# Nanobody mutations at the strand and loop surface of a MoaD/ThiS protein

This site on a MoaD/ThiS family protein from Planctomycetota posed a mixed chemical problem. Hydrophobic side chains on its strands lay beside polar loops and charged helical residues, so a nanobody had to cover an oily patch while accommodating the polar groups around it. All structures and binding outcomes here were predicted by computation, and none was measured.

Target sequence: MLRGKDRADEIEHRRLTTSTTITIHVPRELRVECNGARELSLSASSVRAALDELKRQLPTLYRNICDETGAVRRHLNLFVNSAHVRERQGLETVLVPGDTLFILPAVSGG

Starting nanobody: EVQLVESGGGLVQAGGSLRLSCVASGITFGDDFQAWYRQPPGNERDWVATIRGGRPSYADSVKGRFTVSRDNAKNTLYLQMNSLEPEDTATYYCWDAEYEIWGQGTLVTVSS

Residues were numbered sequentially along each chain, without an antibody numbering scheme. Each mutant was built on, and compared with, the parent sequence, meaning the best design up to that point.

## CDR2 and the target's Ser82 loop

The binder bearing proline 56 to leucine was predicted to engage the target about as tightly as the parent sequence, which was retained. Either side chain only grazed the target's Ser82. Binder Arg55 gained packing on target Asn81 and binder Ser57 a hydrogen bond to Ser82, with no evident net benefit.

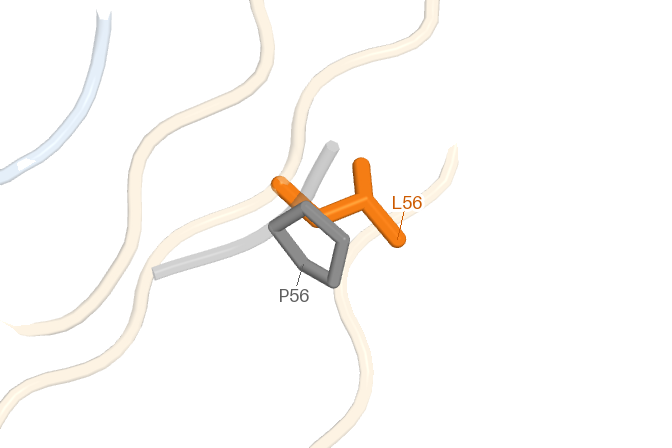
Proline 56 to leucine, with the old side chain gray and the new one orange; target residues, blue in these close-ups, were too distant to draw. In every panel, a dashed line is a polar contact in that particular model; the text goes by what most predictions agree on, which may be fewer bonds.

In the mutant combining threonine 50 to proline with tyrosine 58 to lysine, the modelled association was weaker, and the pair was dropped. Thr50 had packed on the target's Ser82, while Tyr58 had scarcely reached its Glu87. The mutant could not be placed reliably. Proline may have distorted the binder's strand, but the two effects could not be separated.

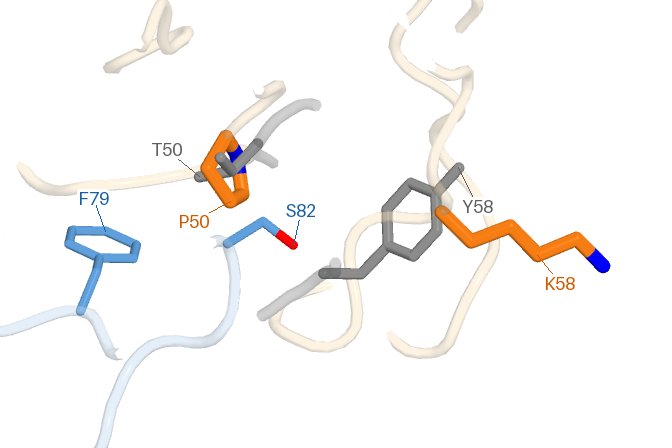
Threonine 50 to proline and tyrosine 58 to lysine, with target Phe79 and Ser82.

With threonine 50 to leucine and serine 57 to histidine in place, predicted binding was far weaker, and both were discarded. The small original residues had rested against the target's Ser82, with Ser57 also on Ala83. No dependable pose emerged, and crowding by either larger side chain was only a possible explanation.

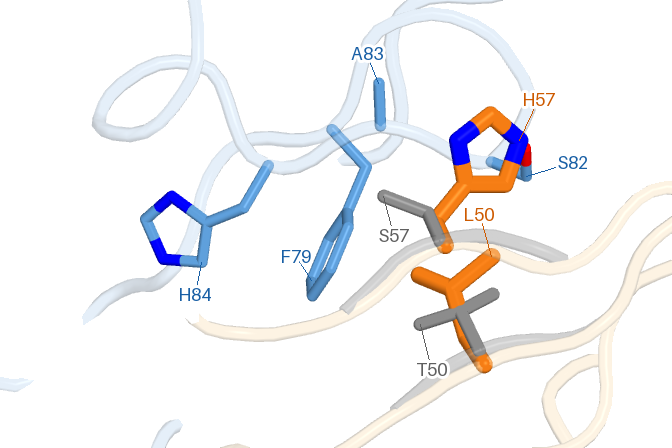
Threonine 50 to leucine and serine 57 to histidine, laid onto the parent pose, with target Phe79, Ser82, Ala83 and His84.

## CDR3 at the Arg28 edge and CDR1 on the strands

For glutamate 100 to glycine, the prediction was weakened binding, so glutamate stayed. It had packed on the target's Pro27 and Arg28, hydrogen-bonded to the Arg28 backbone and formed a salt bridge with Arg31. Glycine held no consistent contact. Elsewhere, binder Thr50 gained packing on target Phe79, and binder Asp60 lost its packing on Glu87.

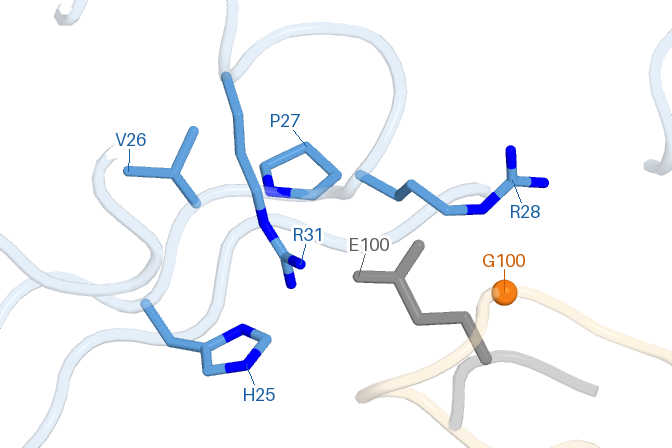
Glutamate 100 to glycine, with target Pro27, Arg28 and Arg31.

The binder carrying phenylalanine 33 to tyrosine was expected to hold the target far less tightly and was set aside. Phe33 in CDR1 had packed on the target's Phe79, Phe102 and Leu104, the hydrophobic patch on the strands. The mutant's placement was uncertain, but burying a hydroxyl among these nonpolar groups would plausibly have been costly.

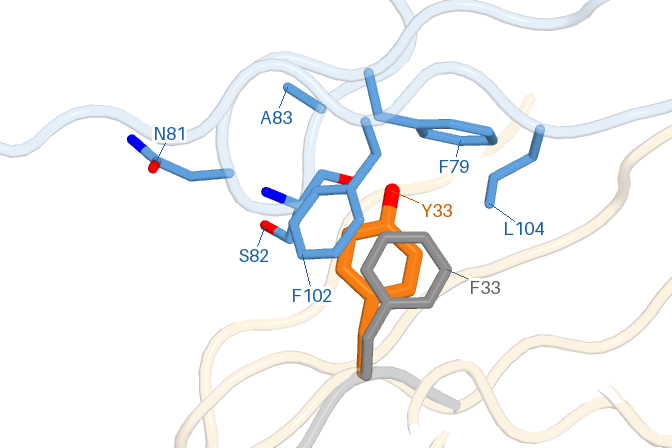
Phenylalanine 33 to tyrosine, laid onto the parent pose, with target Phe79, Phe102 and Leu104.

In the phenylalanine 33 to proline mutant, the computed interaction was far weaker, and no trustworthy pose was found. Proline's short ring probably could not span the same patch, and it also removed a backbone hydrogen-bond donor. The parent sequence stood.

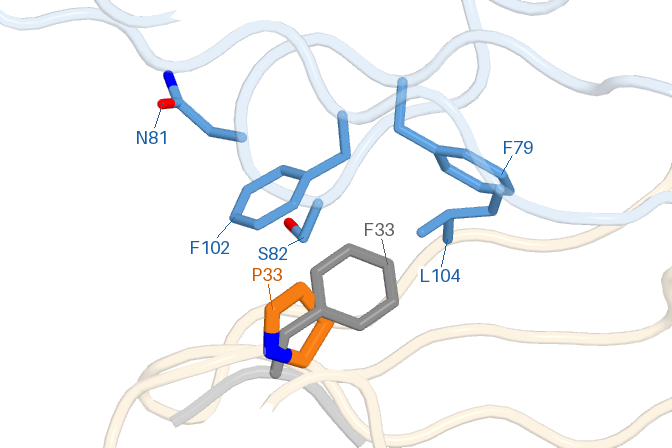
Phenylalanine 33 to proline, with target Phe79, Phe102 and Leu104.

With glutamate 100 to aspartate, predicted binding was weaker, and the mutation was not kept. Aspartate preserved the charge but was a methylene shorter. The pose was unreliable, so it could only be inferred that reach mattered for meeting the target's Arg28 backbone and Arg31.

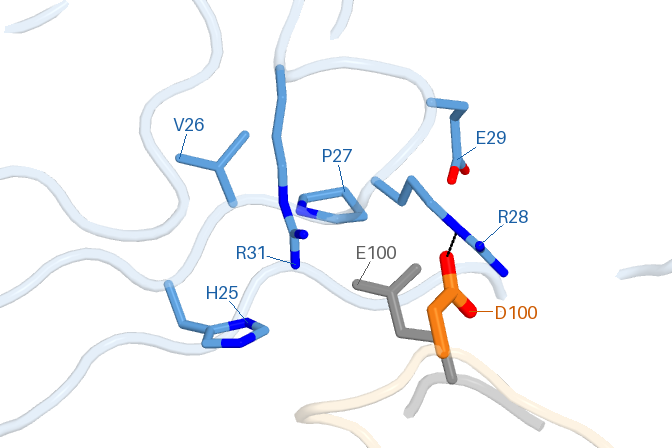
Glutamate 100 to aspartate, with target Pro27, Arg28 and Arg31.

Glutamate 100 to methionine was predicted to weaken binding greatly and was abandoned. Methionine offered length without the carboxylate that had bonded to the target's Arg28 backbone and Arg31, and its pose was also uncertain. The position seemed to need both length and charge, though the contacts did not explain why methionine fared worse than glycine.

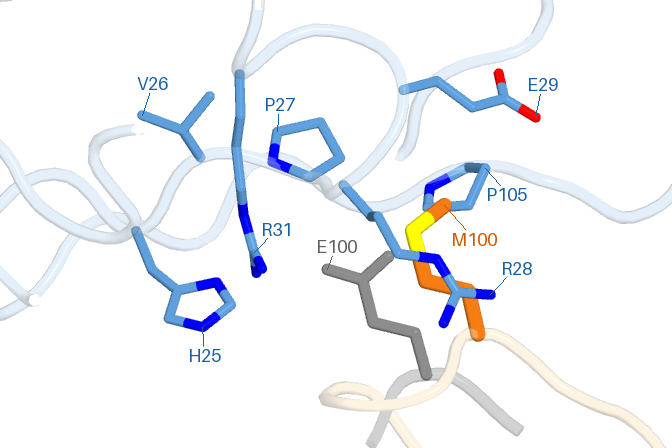
Glutamate 100 to methionine, with target Pro27, Arg28, Arg31 and Pro105.

The binder with phenylalanine 33 to isoleucine was modelled as engaging far less tightly, without a credible pose, so Phe33 remained. Isoleucine was nonpolar but branched and shorter. Taken with tyrosine and proline, it suggested that the target's patch suited a flat aromatic ring with no polar substituent.

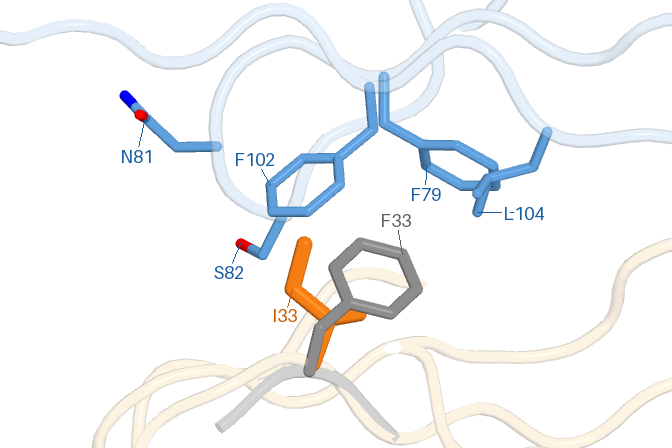
Phenylalanine 33 to isoleucine, laid onto the parent pose, with target Phe79, Phe102 and Leu104.

## CDR2 near Asn81 and the CDR3 glutamates

In the arginine 55 to threonine mutant, the predicted association was stronger, and this became the parent sequence. Both residues made only glancing contact with the target's Ser82, while binder Ala97 gained packing on target Leu104. The local contacts did not explain the improvement.

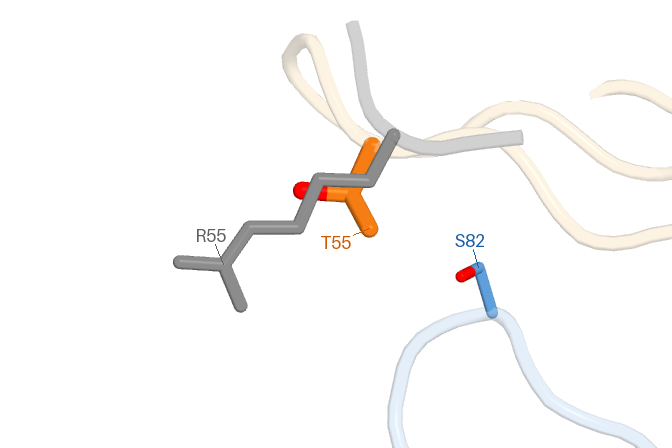
Arginine 55 to threonine, with target Ser82.

With arginine 52 to phenylalanine, computed binding was far stronger, and the mutation was carried forward. Arg52 had hydrogen-bonded to the target's Asn81 and Thr100 and packed on Asn81 and Phe102. Phe52 gave up those bonds but packed on all three residues and Ser82, while binder Ser57 gained a hydrogen bond to Ser82. The ring probably extended the nonpolar cover over Phe102 and avoided the cost of partly burying a charge.

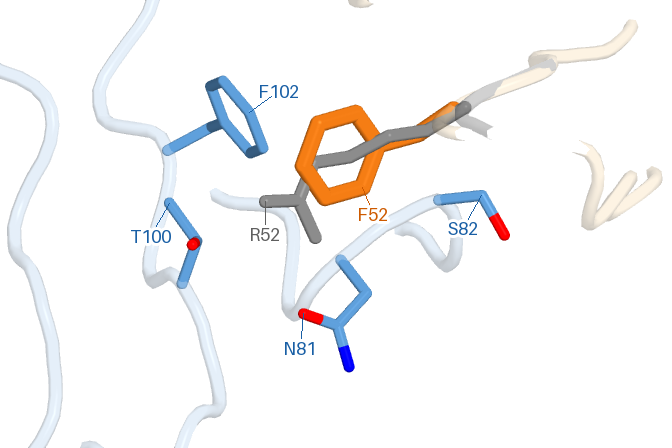
Arginine 52 to phenylalanine, with target Asn81, Ser82, Thr100 and Phe102.

For glutamate 98 to tyrosine together with glutamate 100 to aspartate, the prediction was much weaker binding, and neither was kept. Tyr98 exchanged a salt bridge with the target's Arg38 for a hydrogen bond and packing. Asp100 still met Arg28, but lost glutamate's packing on Pro105 and lay near the like-charged target Glu29. Binder Tyr37 gained contact with Ala106, while the Ser57 hydrogen bond and Ala97 packing disappeared. Aspartate had already been unfavorable alone, leaving tyrosine's share unknown.

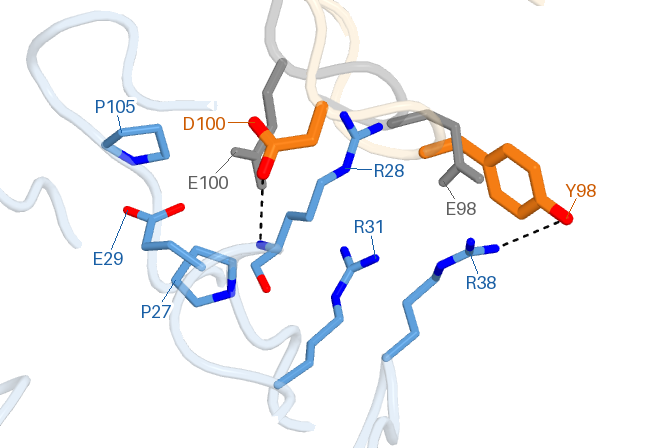
Glutamate 98 to tyrosine and glutamate 100 to aspartate, with target Arg28, Glu29, Arg38 and Pro105.

## CDR2 from Phe102 to the Arg86 helix

The binder bearing serine 57 to threonine was predicted to engage far less tightly, and serine stayed. Both residues packed on the target's Ser82 and Ala83, with threonine's hydrogen bond going to the Ser82 backbone. Binder Glu100 regained its salt bridge with Arg31 but lost packing on Pro105. These shifts did not account for so large a decline, although the added methyl may have fitted poorly.

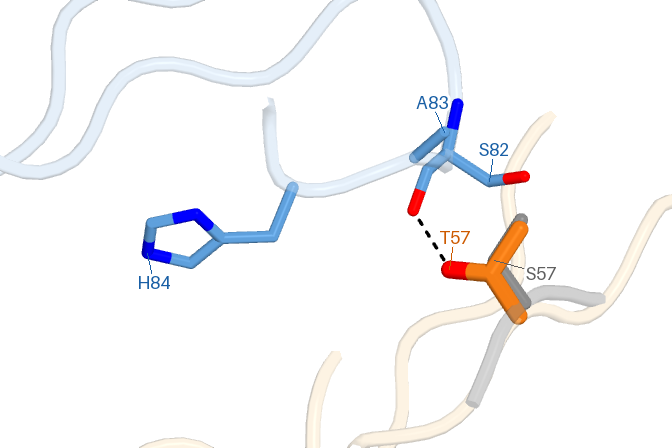
Serine 57 to threonine, with target Ser82, Ala83 and His84.

In the mutant pairing serine 57 to glycine with alanine 59 to aspartate, the modelled interaction was stronger, making it the new parent sequence. Gly57 gave up serine's hydrogen bond and packing, and binder Pro56 gained a backbone hydrogen bond to the target's Ser82. Where Ala59 had only brushed the target's helix, Asp59 formed a salt bridge with Arg86, despite the nearby negative Glu87. Binder Asp60 gained a backbone hydrogen bond to Glu87, and Lys63 a salt bridge with it. Closer backbone approach and charge pairing may both have helped, but neither mutation was tested alone.

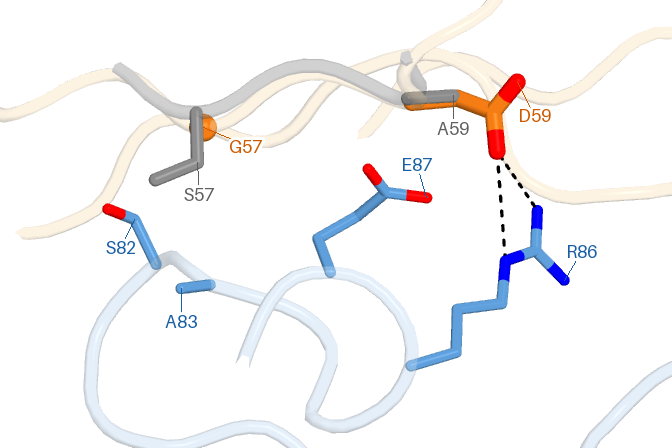
Serine 57 to glycine and alanine 59 to aspartate, with target Ser82, Ala83, Arg86 and Glu87.

With phenylalanine 52 to tyrosine and glutamate 98 to lysine, expected binding was about the same, and the parent sequence was unchanged. Tyr52 kept the ring's packing and added a hydrogen bond to the target's Thr100. Lys98 lost glutamate's salt bridge with target Arg38 and its backbone hydrogen bond to Arg28. A gain may have offset a loss, or both may have mattered little.

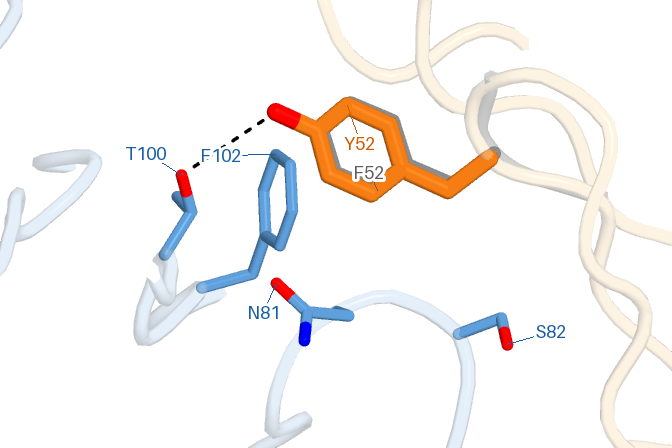
Phenylalanine 52 to tyrosine, with target Asn81, Ser82, Thr100 and Phe102.

Glycine 57 to alanine with aspartate 59 to asparagine was computed to weaken binding, and the pair was dropped. Ala57 packed on the target's Ser82 and Ala83, while neutral Asn59 lost the Arg86 salt bridge. Backbone hydrogen bonds from binder Pro56 to Ser82 and Trp47 to Arg86 vanished, as did Glu44's packing on Ser108. New contacts from binder Thr50 to the Ser82 backbone and Glu100 to Pro27 apparently did not compensate. Either mutation could have been responsible.

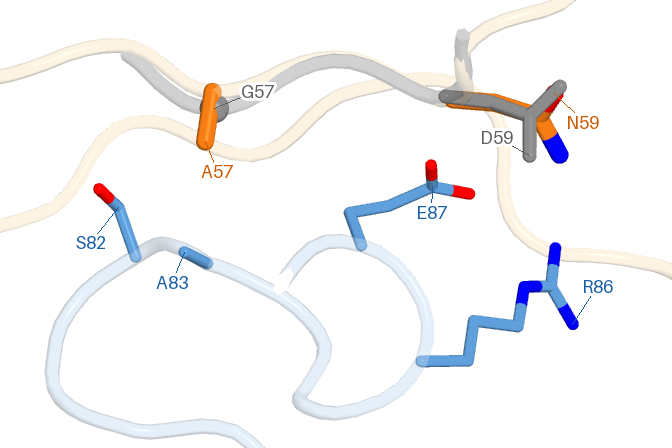
Glycine 57 to alanine and aspartate 59 to asparagine, with target Ser82, Ala83, Arg86 and Glu87.

The binder bearing phenylalanine 52 to arginine was predicted to engage less tightly, so phenylalanine was retained. Arginine restored the hydrogen bonds to the target's Asn81 and Thr100 but no longer packed on Ser82 or Thr100, and binder Glu44 lost contact with Ser108. This reversal supported the inference that ring packing was worth more here than those bonds.

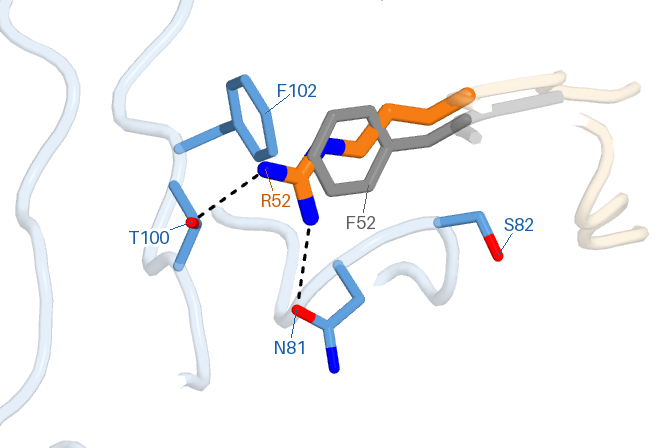
Phenylalanine 52 to arginine, with target Asn81, Ser82, Thr100 and Phe102.

## The whole interface

The best design carried arginine 52 to phenylalanine, arginine 55 to threonine, serine 57 to glycine and alanine 59 to aspartate. It was predicted to bind far more strongly than the starting nanobody, with a confidently modelled interface.

Final sequence: EVQLVESGGGLVQAGGSLRLSCVASGITFGDDFQAWYRQPPGNERDWVATIFGGTPGYDDSVKGRFTVSRDNAKNTLYLQMNSLEPEDTATYYCWDAEYEIWGQGTLVTVSS

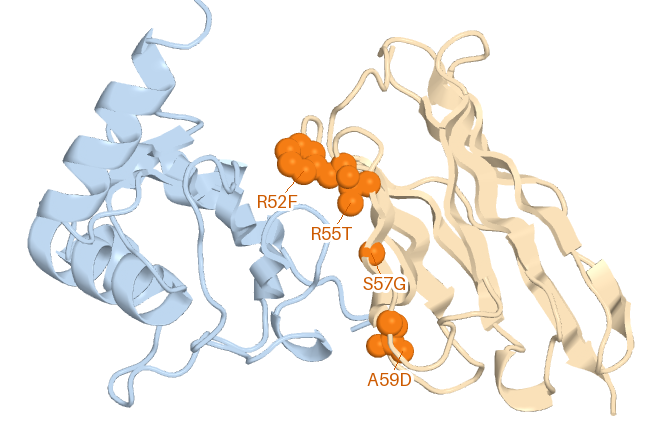
The final complex, with the target pale blue, the binder pale orange and side chains differing from the start as orange spheres.

The predictions favored two aromatic residues over the target's strands: binder Phe33 on Phe79, Phe102 and Leu104, and Phe52 on Phe102 and the adjoining loop. At the edges they favored binder Glu100 against Arg28, threonine over arginine at 55, and Gly57 paired with Asp59, which set backbone beside Ser82 and a carboxylate beside Arg86. Binder framework residues also contributed contacts, including Trp47 on Phe79, Asp46 with Arg86, and Arg45 and Trp102 on Val107, but were never varied.

The predictions disfavored every replacement tried at binder positions 33 and 100, arginine at 52, and every mutant that enlarged position 57. Both mutants that replaced Thr50 were also disfavored, although each carried a second mutation.